Mutations in a nanobody designed against a Domibacillus DUF4362 protein

Target, a DUF4362 domain-containing protein from Domibacillus: MNRGMVNVLCSLFFIAGCSNDNNVQSHNNNVGEVVNKHNDIQNLEALDTFIKRAKIKKEDTVNYIEYGIEGQRGVTTLTSKEDNIHVSSSVDKKFIEEYSCKDIAIDIENGSDNYVLKQCTGDFEGTRDIPLLTVSK

Starting binder, a 113-residue nanobody: EVQLVESGGGVVQPGGSLRLSCVASRIITNLYFVAWYRQTPGNQRDWLATIFRGGRTKYADSVKGRFTVSRDNAKNTVYLQMNSLRPEDTALYYCRDGFLDYWGQGTLVTVSS

Modelled complex:
Amino acid sequence: MNRGMVNVLCSLFFIAGCSNDNNVQSHNNNVGEVVNKHNDIQNLEALDTFIKRAKIKKEDTVNYIEYGIEGQRGVTTLTSKEDNIHVSSSVDKKFIEEYSCKDIAIDIENGSDNYVLKQCTGDFEGTRDIPLLTVSK
Amino acid sequence: EVQLVESGGGVVQPGGSLRLSCVASRIITNLYFVAWYRQTPGNQRDWLATIFRGGRTKYADSVKGRFTVSRDNAKNTVYLQMNSLRPEDTALYYCRDGFLDYWGQGTLVTVSS
């Protein structure tokens, strides 16, 4: 008898808590972050997911975070929208540069995955490819 | 680890031109910026120019219009093109990875008649 009351306990004492906690989980749809701590790369799959979504023209954003030797925090934000990948970089929240690219690809060479932004234009002459990240195996 | 090697220094007459090269390991393509400095004996190193990973550049007023920094990602190389050289440009020239604080060994430029 009281075991049935324990099952109903969630509905009697914690109705709001039980129901509302599921709604809080919905904001885990945060921007993916790839973290490079001196060649220790964490959460690389977020960049791979970004590439796949960009190729099917889904809007997406990913942050690539890297650290300097004295703890400087570099953030490169990639934003895919329409046929464009916008790239913006900062160090310790101070703007460094931005540019736009047509694509991002992975070139596998000698056991390394080379993530390269393709056909980029910006505050420079012409169009160029910009290497972003090399992952050694 | 990361290794930066400067080259292209030499002796040139006033008004002449030189192009310096800074060759780096493949890791430099992951770095935020490479900068050029120069140093005369008894003095601190003076910043000249910076090029960022995406290609944006910045210059010291003393060299703006005469010096141009560029990069060739396929060769893992950063260049410093120096035009209209003057005797006061005589110095040891260094490239630097400013994010990881690596320096090259320097290449000597002498501007004399």

The site lay mostly on target strands, spanning Glu66 to Thr76, Ser90 to Glu97 and Arg128 to Thr134, and all three of the binder's CDR loops met it. Residues are numbered sequentially along each chain, not by an antibody scheme. All structures and binding effects were computed rather than measured, and they may be mistaken.

1. Y32W replaced a CDR1 tyrosine that lay against target Glu66, Gly74 and Val91 and hydrogen-bonded to Thr76 and the backbones of Val75 and Ser90. The change was predicted to hurt binding. The mutant could not be placed reliably; the larger indole may have fitted poorly, and it lacked the tyrosine hydroxyl.

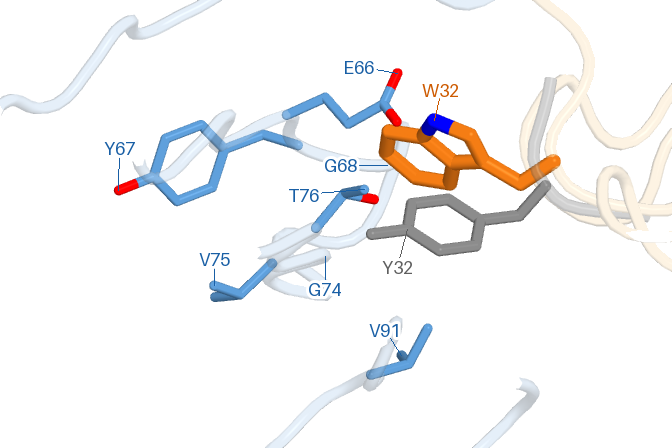
Y32W laid onto the earlier pose near target Glu66, Thr76 and Val91, with the old side chain gray, the new one orange and target residues blue. Only one of the repeated predictions is pictured each time, with dashes for its possible hydrogen bonds; the text follows the consensus of the predictions, so the two can differ.

2. G55M added a side chain to a CDR2 glycine that grazed target Glu97 and Arg128. The mutant was expected to bind on par with the running best and was not kept. Met55 reached target Phe124 and Arg128, but the added contact brought no evident benefit.

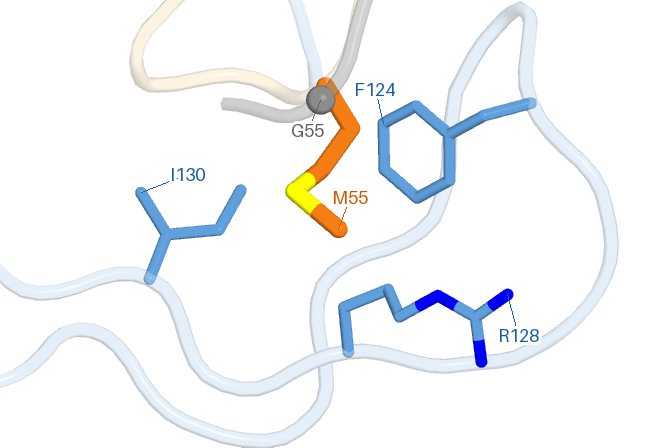
G55M near target Phe124, Arg128 and Ile130, with the old binder laid onto the new pose.

3. F99Y altered a CDR3 phenylalanine that rested on target Glu66, Tyr67, Gly68, Gln72 and Val91 and shared a backbone hydrogen bond with Ile69. Predicted binding dropped. No dependable pose emerged, perhaps because this patch offered the added hydroxyl neither room nor a partner.

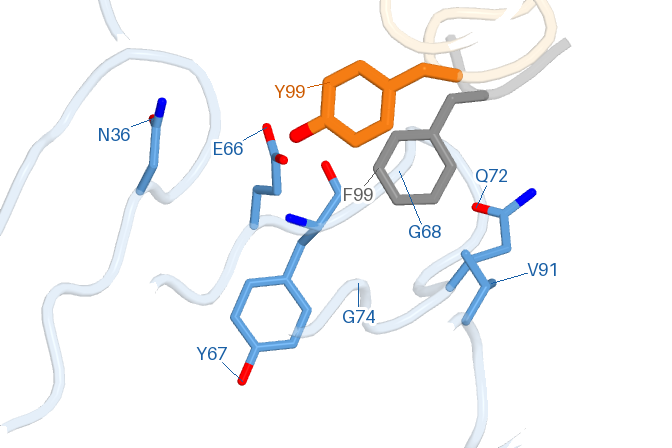
F99Y laid onto the earlier pose near target Glu66, Tyr67, Gln72 and Val91.

4. G54V replaced a CDR2 glycine whose backbone hydrogen-bonded to target Glu97. Modelled binding was far down against the running best. The binder's position became uncertain; a branched side chain may have crowded the target or prevented a turn that glycine allowed.

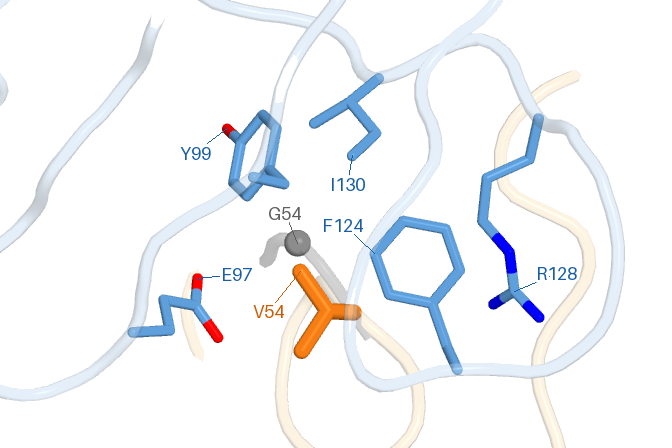
G54V near target Glu97, Tyr99, Phe124 and Ile130.

5. G55D/F99Y changed both the glycine beside target Glu97 and Arg128 and the phenylalanine lying across target Glu66 to Gly68. With the pair introduced, binding was predicted to weaken greatly, and no reliable complex was obtained. Because F99Y alone had cost less, Asp55 probably added a penalty, possibly through repulsion from target Glu97.

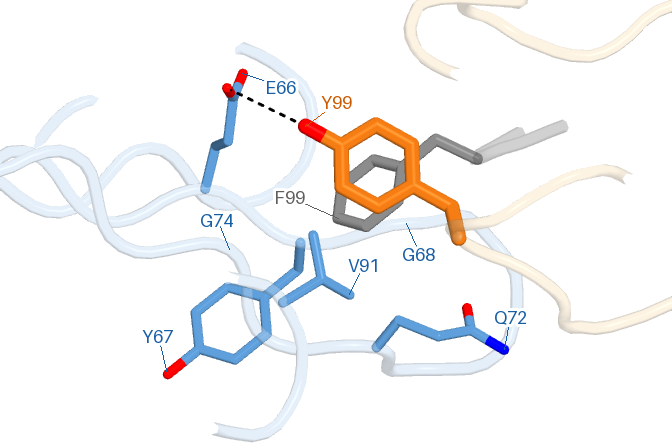
F99Y near target Glu66, Gly68, Gln72 and Val91.

6. T29S/L100Y replaced a CDR1 threonine touching target Pro131 and a CDR3 leucine touching target Gly68. With both applied, computed binding went up, and the mutant became the running best. Ser29 kept the proline contact, while Tyr100 hydrogen-bonded to target Glu66. A hydroxyl suits that carboxylate and may explain the gain, although neither mutation was tested alone.

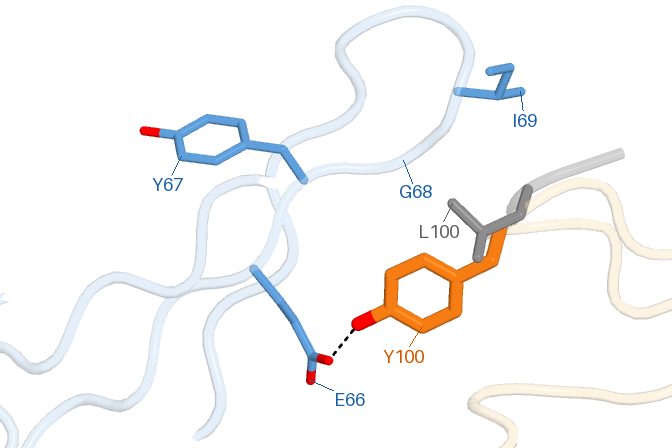
L100Y near target Glu66, Tyr67, Gly68 and Ile69.

7. R53Y removed a CDR2 arginine that formed a salt bridge with target Glu66 and, through its backbone, a hydrogen bond with Glu97. The change was predicted to hurt binding severely. The mutant had no well-defined pose, plausibly because neutral tyrosine could not replace the charge pair.

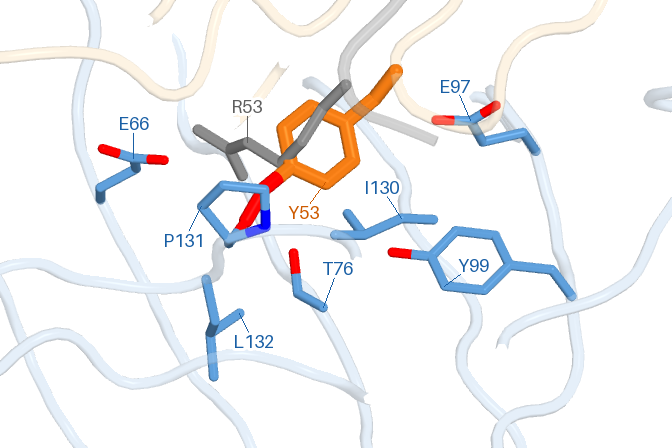
R53Y near target Glu66, Glu97 and Leu132.

8. G98K/Y100R replaced two CDR3 residues, a glycine that brushed target Gln72 and the tyrosine bonded to target Glu66. The mutant was expected to bind more weakly than the running best. Lys98 only skimmed target Gln72, and Arg100 made marginal contact with target Glu66 and Ile69. The added positive charges formed no salt bridge, and the lost tyrosine bond may have contributed to the decline.

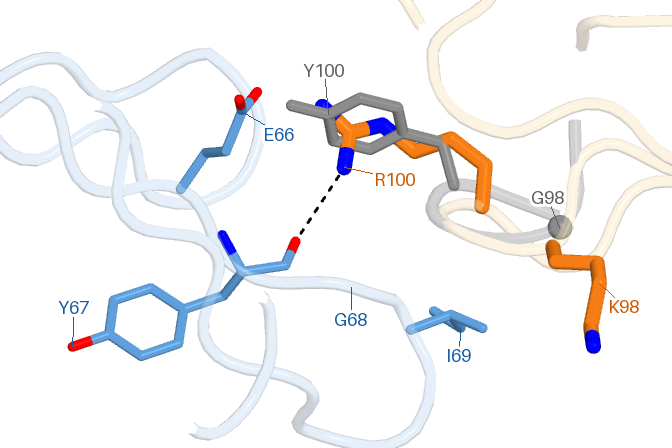
G98K/Y100R near target Glu66, Tyr67, Gly68 and Ile69.

9. F99Q removed the ring that covered target Glu66 to Gly68, Gln72, Gly74 and Val91. Predicted binding dropped. The pose shifted, Gln99 made only glancing contacts, and the backbone bond with target Ile69 passed to binder Gly98. Binder Tyr100 traded target Glu66 for Asn39. Together with F99Y, this suggested that a nonpolar ring was what seated the loop.

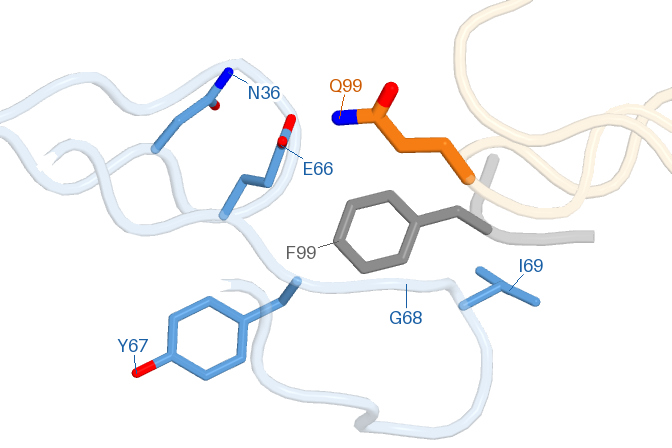
F99Q near target Asn36, Glu66 and Ile69, with the old binder laid onto the new pose.

10. G98Q replaced the CDR3 glycine that lightly touched target Gln72. Modelled binding was up against the running best, and the mutation was carried forward. Gln98 itself still hardly met the target, but binder Phe33 now lay against target Val91 and Ile96. The benefit may therefore have been indirect, through the shape or stiffness of the loops.

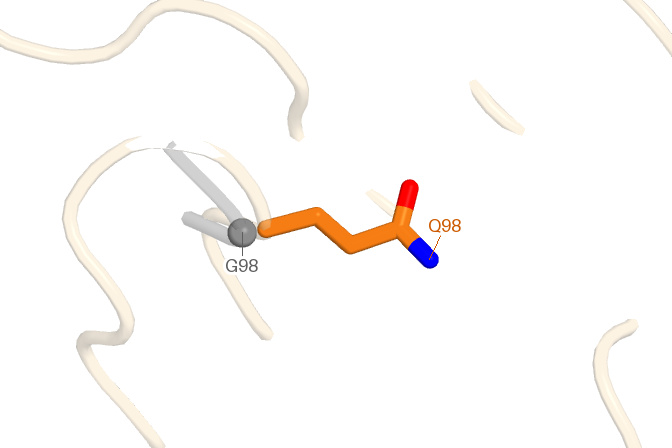
G98Q, with no target residue close enough to be drawn.

11. R53I put a branched hydrocarbon in place of the arginine bonded to target Glu66 and Glu97. With it introduced, binding was predicted to weaken sharply. Ile53 touched target Ile130 and Pro131, but the salt bridge was gone, and binder Ser29 and Tyr32 lost contact with target Pro131 and Val91, respectively. Hydrophobic contact apparently could not make up for the charge pair.

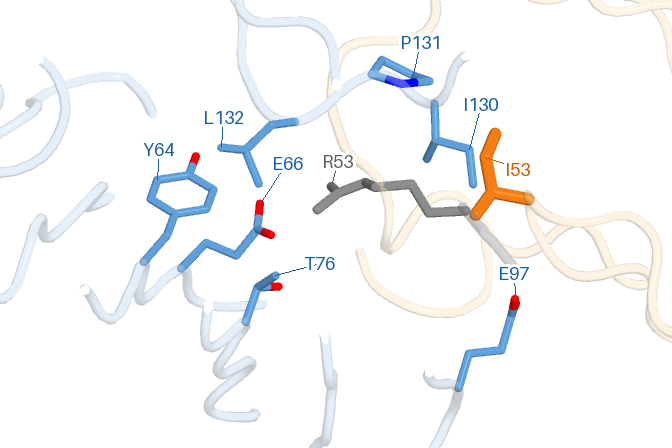
R53I near target Glu66, Ile130 and Pro131.

12. R53F exchanged the same arginine, the partner of target Glu66, for a nonpolar ring. With this applied, computed binding went down steeply. No trustworthy pose was found, and the missing positive charge was again a likely cause.

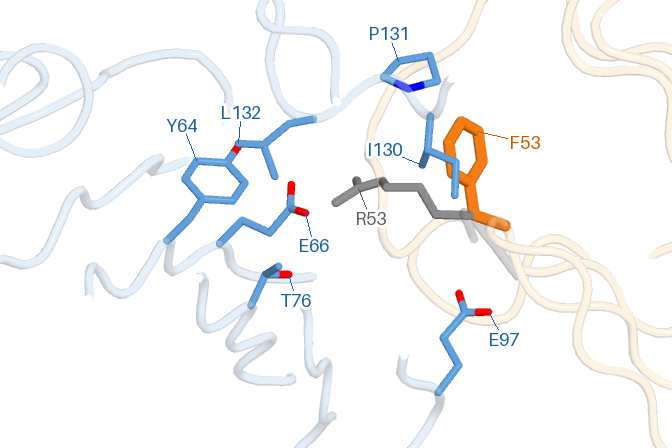
R53F near target Tyr64, Glu66 and Leu132.

13. I27A/G55L changed a CDR1 isoleucine that grazed target Asn114 and Thr134, and the glycine whose backbone by then hydrogen-bonded to target Glu97. The change was predicted to help binding, and both mutations were kept. Ala27 settled against target Thr134, and Leu55 against Phe124, Arg128 and Ile130. The backbone of binder Arg71 gained a bond to target Arg128, while binder Arg53 gained contact with Leu132 and lost its bond to Glu97. Leucine suited this largely nonpolar patch, but methionine had reached part of it without benefit, so the gain could have come from either mutation or both.

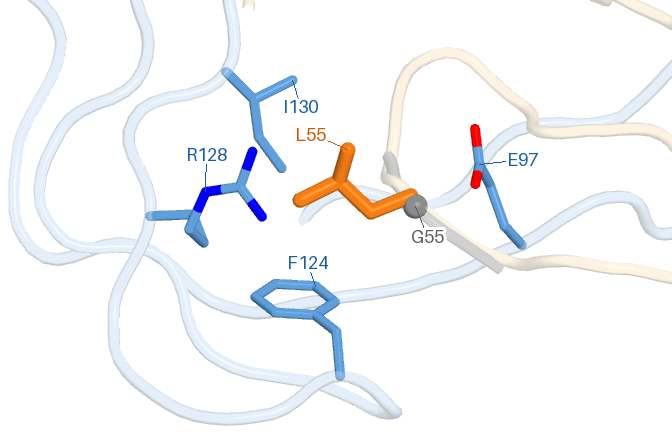
G55L near target Glu97, Phe124, Arg128 and Ile130.

14. R53G deleted the side chain that paired with target Glu66 and leaned on Leu132. The mutant was expected to bind far more weakly than the running best, and its placement was unresolved. Since glycine adds no bulk, crowding alone seemed unable to explain the losses at this position; every replacement had removed the salt bridge.

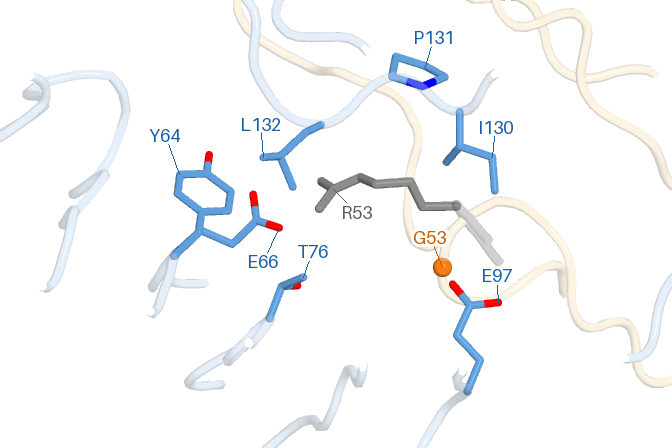
R53G near target Glu66, Glu97 and Leu132.

15. N30H replaced a CDR1 asparagine that at this stage only brushed target Thr134. Predicted binding rose, and the mutant became the running best. His30 hydrogen-bonded to target Asn39, and binder Ile28 came to rest on target Pro131. The imidazole probably reached a polar partner that the shorter asparagine had missed.

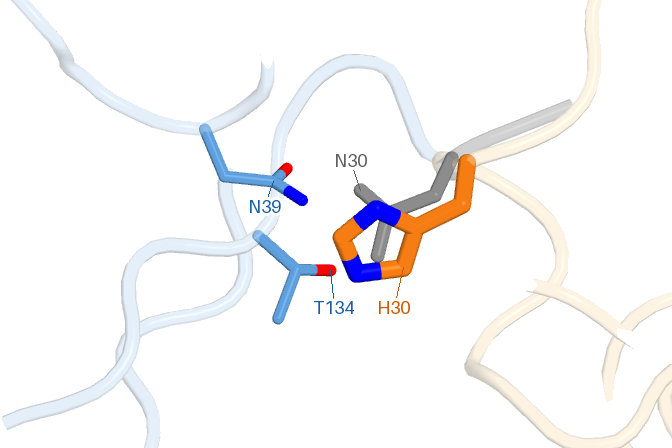
N30H near target Asn39 and Thr134.

16. K58N changed a CDR2 lysine that had no consistent contact with the target. Modelled binding was down against the running best. Asn58 had no stable partner either, yet CDR1 contacts rearranged, with binder Ile28 and Ser29 both leaving target Pro131. The contacts did not explain how position 58 produced this effect.

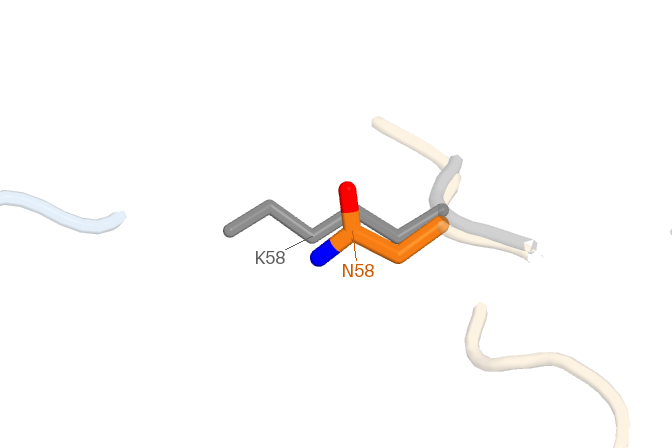
K58N, with no target residue close enough to be drawn.

17. S29I/Y100K replaced the serine that lay along target Pro131 to Leu133 and hydrogen-bonded to Thr134, together with the tyrosine bonded to target Glu66. With both introduced, binding was predicted to weaken greatly. Ile29 made no lasting target contact, and Lys100 bonded to target His38 and the Tyr67 backbone instead of Glu66. Isoleucine lacked the serine hydroxyl and may have been too bulky, but the two effects were not separated.

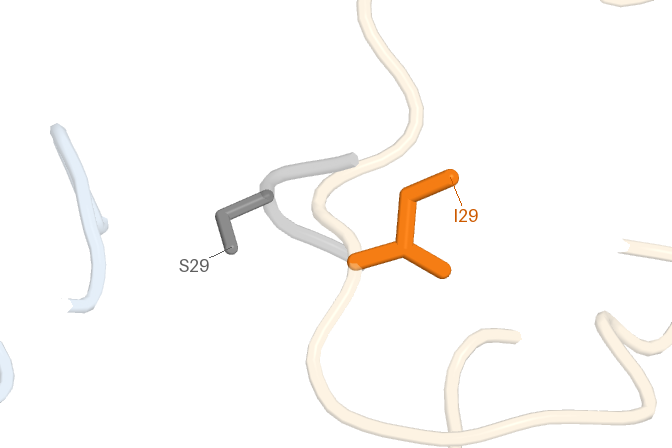
S29I, with the old binder laid onto the new pose and no target residue close enough to be drawn.

18. R53Y/D101E changed the arginine contacting target Glu66 and Leu132, and a CDR3 aspartate resting on target Ile69. With the pair applied, computed binding went far down, and the mutant could not be positioned with confidence. R53Y alone had caused a large loss in an earlier design, so little could be inferred about Glu101.

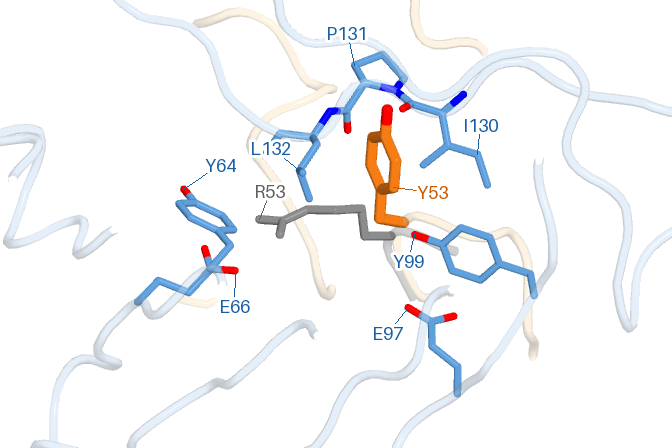
R53Y laid onto the earlier pose near target Glu66, Glu97 and Leu132.

The best design overall was mutant 15, which carried I27A/T29S/N30H/G55L/G98Q/L100Y. It was predicted to bind far better than the starting nanobody, and its interface was modelled with confidence.

Final binder: EVQLVESGGGVVQPGGSLRLSCVASRAISHLYFVAWYRQTPGNQRDWLATIFRGLRTKYADSVKGRFTVSRDNAKNTVYLQMNSLRPEDTALYYCRDQFYDYWGQGTLVTVSS

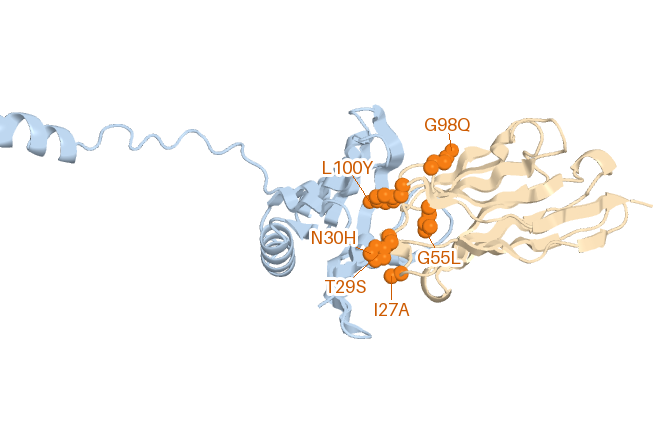
The final complex, with the target pale blue, the binder pale orange and the side chains that differ from the start as orange spheres.

The predictions favored a binder organized around target Glu66, with binder Arg53 supplying a positive charge, Tyr100 a hydrogen bond, and Tyr32 and Phe99 aromatic packing. Beside target Glu97 they favored glycine at binder position 54, while binder Phe33 and Phe52, neither of which was varied, covered target Ile96. Histidine was preferred at binder position 30, within reach of target Asn39, and glutamine at 98 despite little direct contact. Along target Pro131 to Thr134, the favored design used small side chains, Ala27 and the hydrogen-bonding Ser29, and it set nonpolar Leu55 against target Phe124 and Ile130. Support for those three residues and for Tyr100 came only from paired mutations.

The predictions argued most strongly against replacing binder Arg53 or putting valine at 54. They also disfavored tryptophan at 32, more polar residues at 99, asparagine at 58 and probably aspartate at 55, as well as both combinations that put a basic residue at 100, one of which also enlarged Ser29.